Nanobody substitutions against (2,3-dihydroxybenzoyl)adenylate synthase

The target is a bacterial (2,3-dihydroxybenzoyl)adenylate synthase, possibly just one domain of the enzyme. Its site combines strands with neighbouring loops and helices. All structures and binding outcomes here come from computation, and none from measurement.

Target sequence: MINRGGEKISAEEVENLVYRLPQVSQVAAVAMPDPEPGERLCVYVVPQPDAAVTLDGIRASMDEAGVSRFKLPERLIVVDELPTTKVGKIDKKALRAALAAPHR

Starting nanobody: QVQLVESGGGLVQAGGTLKLSCAASGSISSLNSLAWYRQAPGKQRELVASIFSESVTWYADSVKGRFTISKDNAENTLYLRMNSLKPEDTAVYYCKALYNTPSSRDNYWGQGTQVTVSS

Computed backbone of the complex, before any changes:
Amino acid sequence: MINRGGEKISAEEVENLVYRLPQVSQVAAVAMPDPEPGERLCVYVVPQPDAAVTLDGIRASMDEAGVSRFKLPERLIVVDELPTTKVGKIDKKALRAALAAPHR
Amino acid sequence: QVQLVESGGGLVQAGGTLKLSCAASGSISSLNSLAWYRQAPGKQRELVASIFSESVTWYADSVKGRFTISKDNAENTLYLRMNSLKPEDTAVYYCKALYNTPSSRDNYWGQGTQVTVSS
Repeated sequence: MINRGGEKISAEEVENLVYRLPQVSQVAAVAMPDPEPGERLCVYVVPQPDAAVTLDGIRASMDEAGVSRFKLPERLIVVDELPTTKVGKIDKKALRAALAAPHR
Repeated sequence: QVQLVESGGGLVQAGGTLKLSCAASGSISSLNSLAWYRQAPGKQRELVASIFSESVTWYADSVKGRFTISKDNAENTLYLRMNSLKPEDTAVYYCKALYNTPSSRDNYWGQGTQVTVSS
């Protein structure tokens, strides 16, 4: 559950909607802190081979699915593969930690 | 446009160590993801390791504990340190950089460096 300005956004709900895009192979939704307000929604995506994924495309698809604009992702990070824990599950702790690092 | 040039490949005996380098013609600090891929004869190119940030990495199961991916933003260089090499690690190794903007996505590939591990 991602808390954003007092509204709760299910990570699973976001991930399921983003998976509907044919360009997406894997997705992980995580919260990142936003000092003014609450947490911001970030999606990490592994695209299908040779596919393009954009933040605007994701936001448009979710908007068409009826997701309120306040719940839409504000950041997209495209990666070659998602980090996994020792047991092979997606390591969301690592993904959240990467959002705390400065990006210049 | 970013150009990527790999180096450090060669012939090594099983159990040996190599360090691959990938020099970028531009700043790598703005790239979303950097990765090493490899392609053995008769096989498809496979992801070996990737690095999103200095603390967030991924490794294929076949190389975990033996290979270490790293980057040096000041030198615009990506590295792969390969320890305990096995004959099945024999392949051409490619550097890849993933860069995307709000309106585009660009993948940059190096030309590859050969790694041959003899038994």

The site spans the target's Arg75 to Pro83, along with nearby residues such as Tyr44, Val53 and Ala98. Numbering is sequential along each chain, with no antibody scheme applied. Every substitution is in the nanobody, and each candidate is built on and compared with the working design, the best so far.

What does p.Trp58Thr do in CDR2, where the tryptophan rests against the target's Glu81?

Prediction: Binding is expected to strengthen greatly, and this candidate becomes the working design. Threonine still meets Glu81, while the binder's Lys96 loses its packing against the target's Asp80. A small polar side chain may fit beside the acidic loop more easily than a bulky indole.

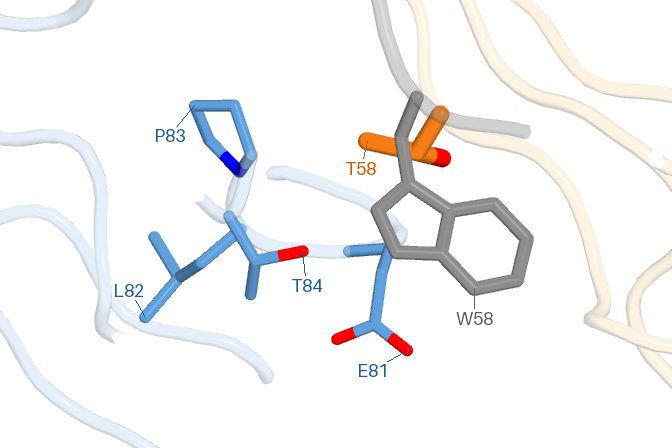
The p.Trp58Thr site near target residues Glu81 to Thr84, with the old side chain gray, the new one orange and the target's residues blue. Here and below, any dashes link polar atoms that lie close in one sampled model; a bond that most other predictions lack is treated as absent in the text.

How does p.Leu31Phe fare, given that this CDR1 leucine has no steady contact with the target?

Prediction: The candidate is inferior by the score and is dropped. Phenylalanine finds no steady partner either, and the binder's Asn100 loses its packing and backbone hydrogen bond with the target's Val78. The ring may disturb the neighbouring binder loops.

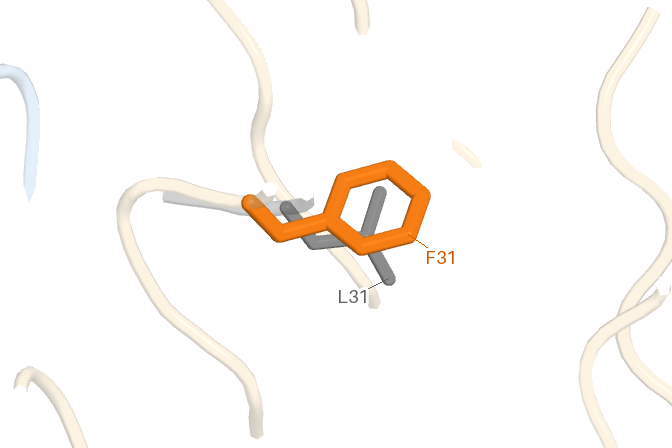
The p.Leu31Phe site, with no target residue close enough to draw.

What about p.Leu31Tyr, which gives the same non-contacting position a ring with a hydroxyl?

Prediction: Modelled binding weakens, so leucine stays. Tyrosine makes no lasting target contact. The binder's Thr58 gains a hydrogen bond to the target's Glu81, but Asn100 again loses its bond to the Val78 backbone, suggesting a similar indirect cost.

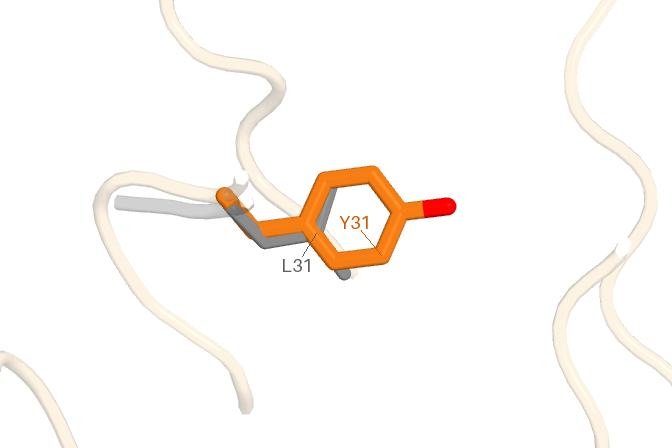
The p.Leu31Tyr site, with no target residue in drawing range.

In CDR2, Phe52 lies against the target's Tyr44, Val79 and Ala98. What follows from p.Phe52Leu?

Prediction: This substitution is predicted to weaken binding and is not kept. Of those partners, leucine reaches only Val79. Other binder residues pick up contacts, but Asn100 loses its hydrogen bond to the target's Val78. Leucine probably covers this hydrophobic patch less fully than a flat ring.

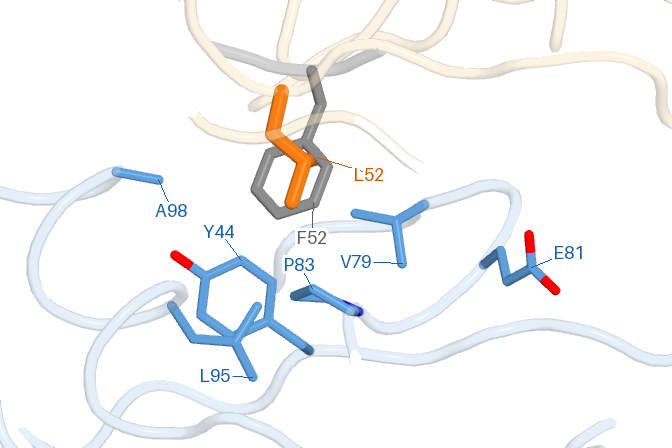
The p.Phe52Leu site among target residues including Tyr44, Val79, Leu95 and Ala98.

In CDR3, Lys96 forms a salt bridge with the target's Asp80, and Leu98 sits against Val78 and Val79. What happens with p.Lys96Gly/p.Leu98Asp?

Prediction: The pair is far inferior by the score and is discarded. No reliable binding arrangement emerges. Removing a positive charge and adding a negative one near Asp80, at the expense of a hydrophobic side chain, is plausibly costly, though the two effects cannot be separated.

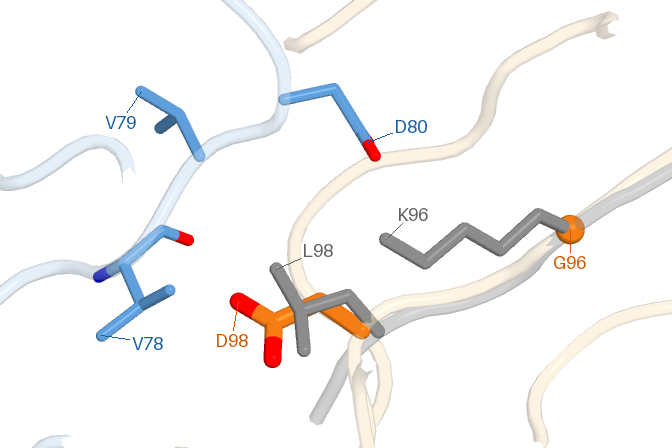
The p.Lys96Gly/p.Leu98Asp variant laid onto the earlier pose, beside target Val78, Val79 and Asp80.

Ser30 in CDR1 only grazes the target's His103. What is the effect of p.Ser30Gly?

Prediction: A large gain in computed binding makes this the working design. Glycine also just brushes His103. The binder's Arg105 gains packing on the target's Leu76 and loses a hydrogen bond to the Ala51 backbone, and some packing elsewhere goes. These contacts do not explain the gain; glycine's backbone freedom may let CDR1 settle better.

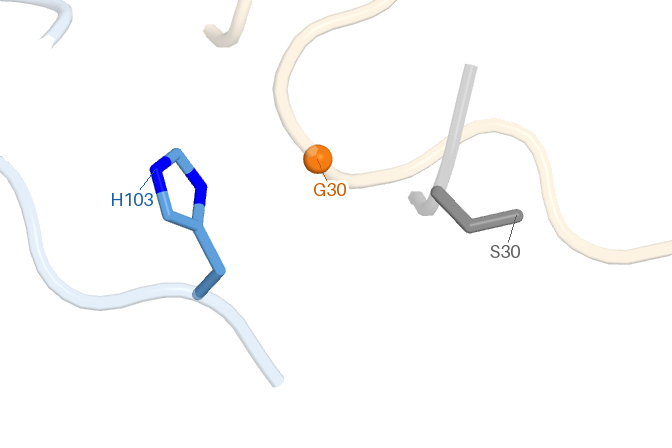
The p.Ser30Gly site near target His103, with the old binder laid onto the new pose.

What comes of p.Leu34Pro, at a CDR1 position that has only marginal contact with the target's Asp80?

Prediction: Binding is predicted to weaken sharply, and leucine remains. The complex cannot be modelled with confidence. Proline restricts the backbone and lacks an amide hydrogen, so it may distort the segment that presents the binder's Ser33 to Asp80.

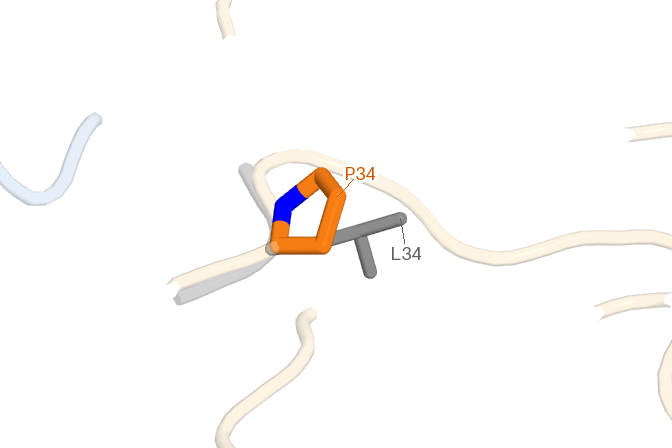
The p.Leu34Pro variant laid onto the earlier pose, with no target residue near enough to show.

In the working design, the binder's Leu31 now touches the target's His103. How does p.Leu31Ile compare?

Prediction: It is much inferior by the score and is set aside. Isoleucine has no steady target contact, and the nanobody shifts. Its Ser33 loses a hydrogen bond to the Asp80 backbone, while Phe52 leaves the target's Ile77 for Pro83 and Leu95. Since an isomer and both aromatics fare worse, leucine's particular shape seems to support the loop arrangement.

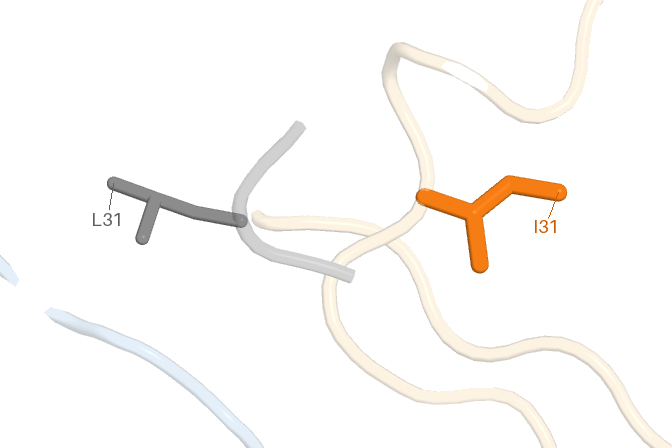
The p.Leu31Ile site, with the old binder laid onto the new pose and no target residue close enough to draw.

The binder's Phe52 now contacts the target's Ile77 as well as Tyr44, Val79 and Ala98. What does p.Phe52Thr bring?

Prediction: Expected binding falls steeply, so phenylalanine is retained. There is no dependable pose. Threonine is shorter and more polar than leucine, and presumably leaves even more of the hydrophobic patch uncovered.

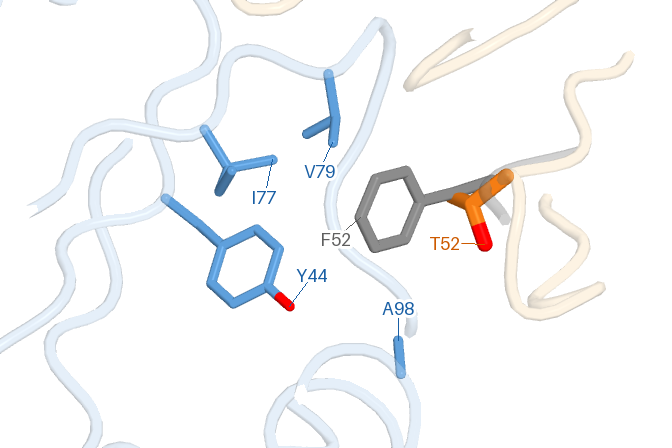
The p.Phe52Thr variant laid onto the earlier pose, facing target Tyr44, Ile77, Val79 and Ala98.

Ser33 in CDR1 touches the target's Val79 and hydrogen-bonds to both the backbone and side chain of Asp80, while Thr58 lies against Glu81 and Pro83. What results from p.Ser33Tyr/p.Thr58Leu?

Prediction: This candidate is far inferior by the score and goes no further. Its placement on the target is uncertain. Tyrosine may be too large for serine's close fit, and leucine removes a hydroxyl beside Glu81, but neither substitution is tested alone.

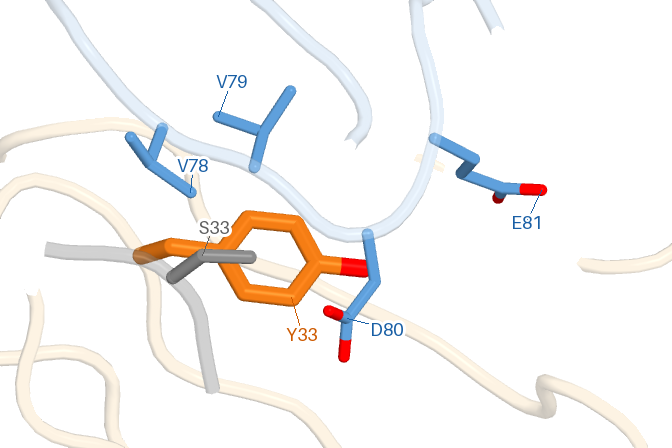
The p.Ser33Tyr substitution beside target Val78, Val79, Asp80 and Glu81.

In CDR3, Leu98 contacts the target's Val78, and Arg105 lies along Leu76 and Val78. Where does p.Leu98Ile/p.Arg105Tyr lead?

Prediction: Together they are predicted to strengthen binding, and both enter the working design. Ile98 packs against Val78, Val79 and Asp80. Tyr105 rests on the target's Val53 and Val78 and hydrogen-bonds to the Val53 backbone, while the binder's Thr101 gains a backbone hydrogen bond with the target's Arg75. Fuller coverage of the valines may account for the gain, though credit belongs to the pair.

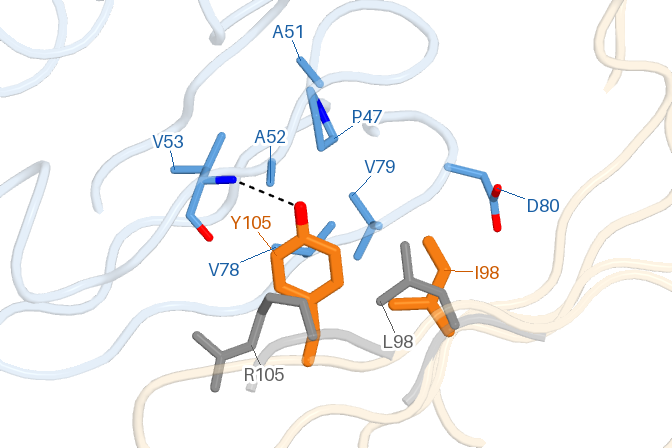
The p.Leu98Ile/p.Arg105Tyr sites with target residues including Val53, Val78, Val79 and Asp80.

Asn100 in CDR3 touches the target's Ile77 and hydrogen-bonds to the Val78 backbone. How does p.Asn100Ile perform?

Prediction: Modelled binding weakens greatly, and asparagine stays. Isoleucine contacts the target's Ile77 and Ala98, but its side chain cannot hydrogen-bond. The nanobody moves, and its Ser33 loses its hold on Val79 and Asp80. The asparagine amide probably keeps the binder aligned with the strand.

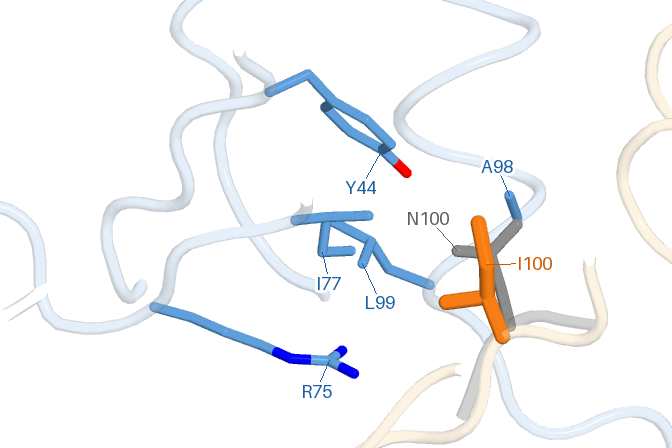
The p.Asn100Ile site near target Tyr44, Arg75, Ile77, Ala98 and Leu99, with the old binder laid onto the new pose.

What does p.Phe52Tyr do, adding a hydroxyl to the ring that covers the target's Tyr44, Ile77, Val79 and Ala98?

Prediction: The candidate is inferior by the score and is not adopted. Tyrosine keeps the same partners, but the binder's Thr101 loses its backbone hydrogen bond with the target's Arg75. The contacts offer little further explanation; the hydroxyl may sit poorly in a mostly nonpolar patch.

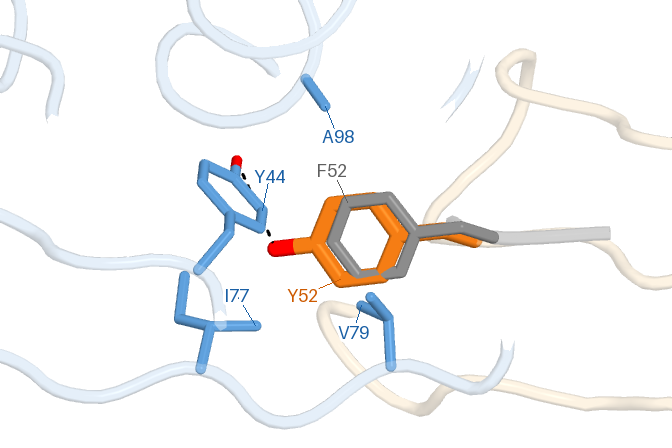
The p.Phe52Tyr site against target Tyr44, Ile77, Val79 and Ala98.

Ser50 in CDR2 is just within reach of the target's Asp80 and Glu81. What happens with p.Ser50Asp?

Prediction: A large loss of binding is predicted, and serine is kept. No trustworthy complex emerges. A carboxylate placed next to these acidic residues would probably repel them.

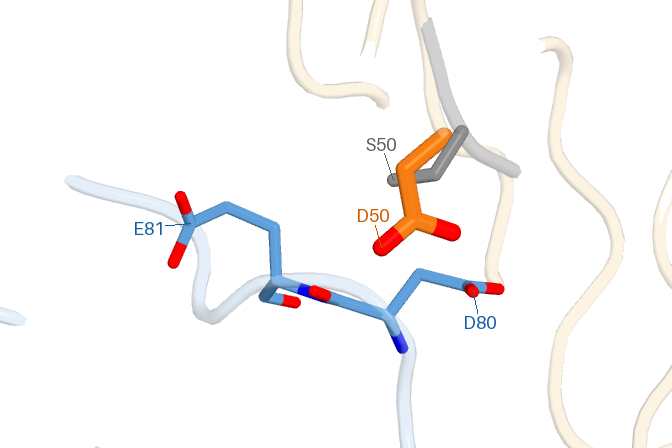
The p.Ser50Asp variant laid onto the earlier pose, beside target Asp80 and Glu81.

The binder's Ile98 lies across the target's Val78, Val79 and Asp80. How does p.Ile98Asn change things?

Prediction: Computed binding weakens, leaving the working design unchanged. Asparagine hydrogen-bonds to Asp80 but gives up the packing. The binder's Ser33 trades its bonds to Asp80 for one to the Val78 backbone, and Phe52 slips off Ile77. The new polar contacts apparently do not make up for the lost hydrophobic fit.

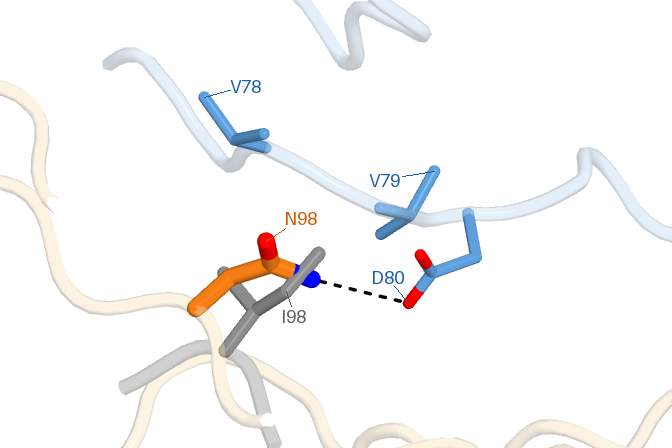
The p.Ile98Asn site with target Val78, Val79 and Asp80.

And p.Ile98Ser, which puts a small hydroxyl side chain where isoleucine meets that same Val78 to Asp80 stretch?

Prediction: It is inferior by the score, so isoleucine stays. Serine scarcely reaches Val78, the binder's Ser33 loses its Val79 contact and its bond to the Asp80 backbone, and Phe52 again leaves Ile77. Both polar replacements suggest that nonpolar bulk here steadies the surrounding contacts.

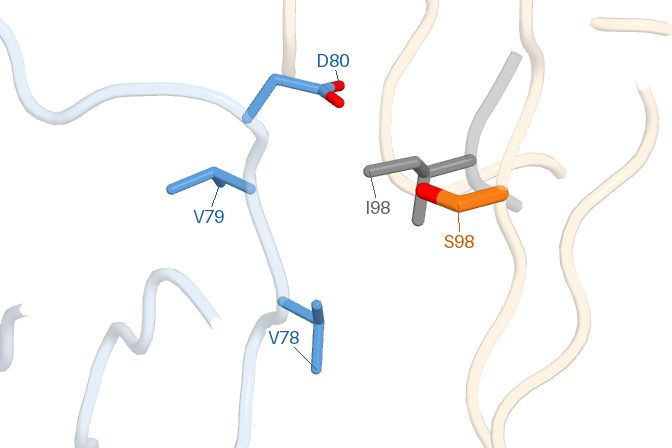
The p.Ile98Ser site with target Val78, Val79 and Asp80.

Which design is best overall? It carries p.Ser30Gly/p.Trp58Thr/p.Leu98Ile/p.Arg105Tyr, has a confidently modelled interface, and is predicted to bind far more strongly than the starting nanobody.

Final sequence: QVQLVESGGGLVQAGGTLKLSCAASGSISGLNSLAWYRQAPGKQRELVASIFSESVTTYADSVKGRFTISKDNAENTLYLRMNSLKPEDTAVYYCKAIYNTPSSYDNYWGQGTQVTVSS

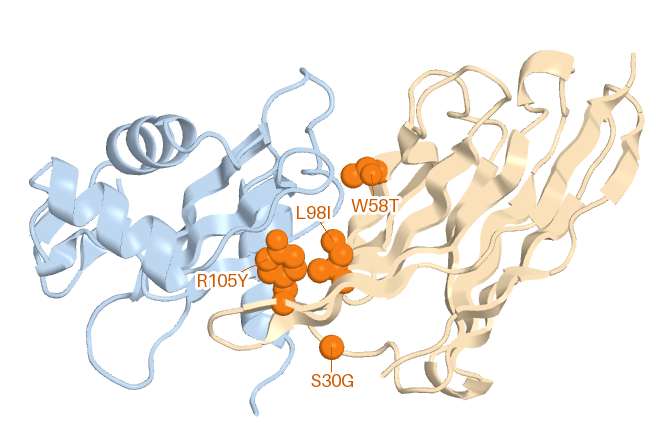
The whole final complex, with the target pale blue, the binder pale orange and side chains that differ from the start as orange spheres.

What does this target want from a binder? The predictions favor polar and positive partners around its Asp80, supplied by hydrogen bonds from the binder's Ser33 and Tyr37 and a salt bridge from Lys96. Beside the target's Glu81 and Pro83, they favor a compact threonine at binder position 58 over tryptophan.

The neighbouring hydrophobic surface is best served in these models by Phe52 over the target's Tyr44, Ile77, Val79 and Ala98, and by Ile98 across Val78 and Val79, introduced together with Tyr105 against Val53 and Val78. The binder's Asn100 adds a hydrogen bond to the Val78 backbone. At the edge of the interface, Gly30 and Leu31 are preferred, probably for their effect on loop shape.

The predictions argue against an acid near the target's Asp80 and Glu81, proline at binder position 34, aromatics or isoleucine at 31, smaller or hydroxyl-bearing replacements at 52, polar side chains at 98, and exchanging the amide at 100 for a hydrophobic group.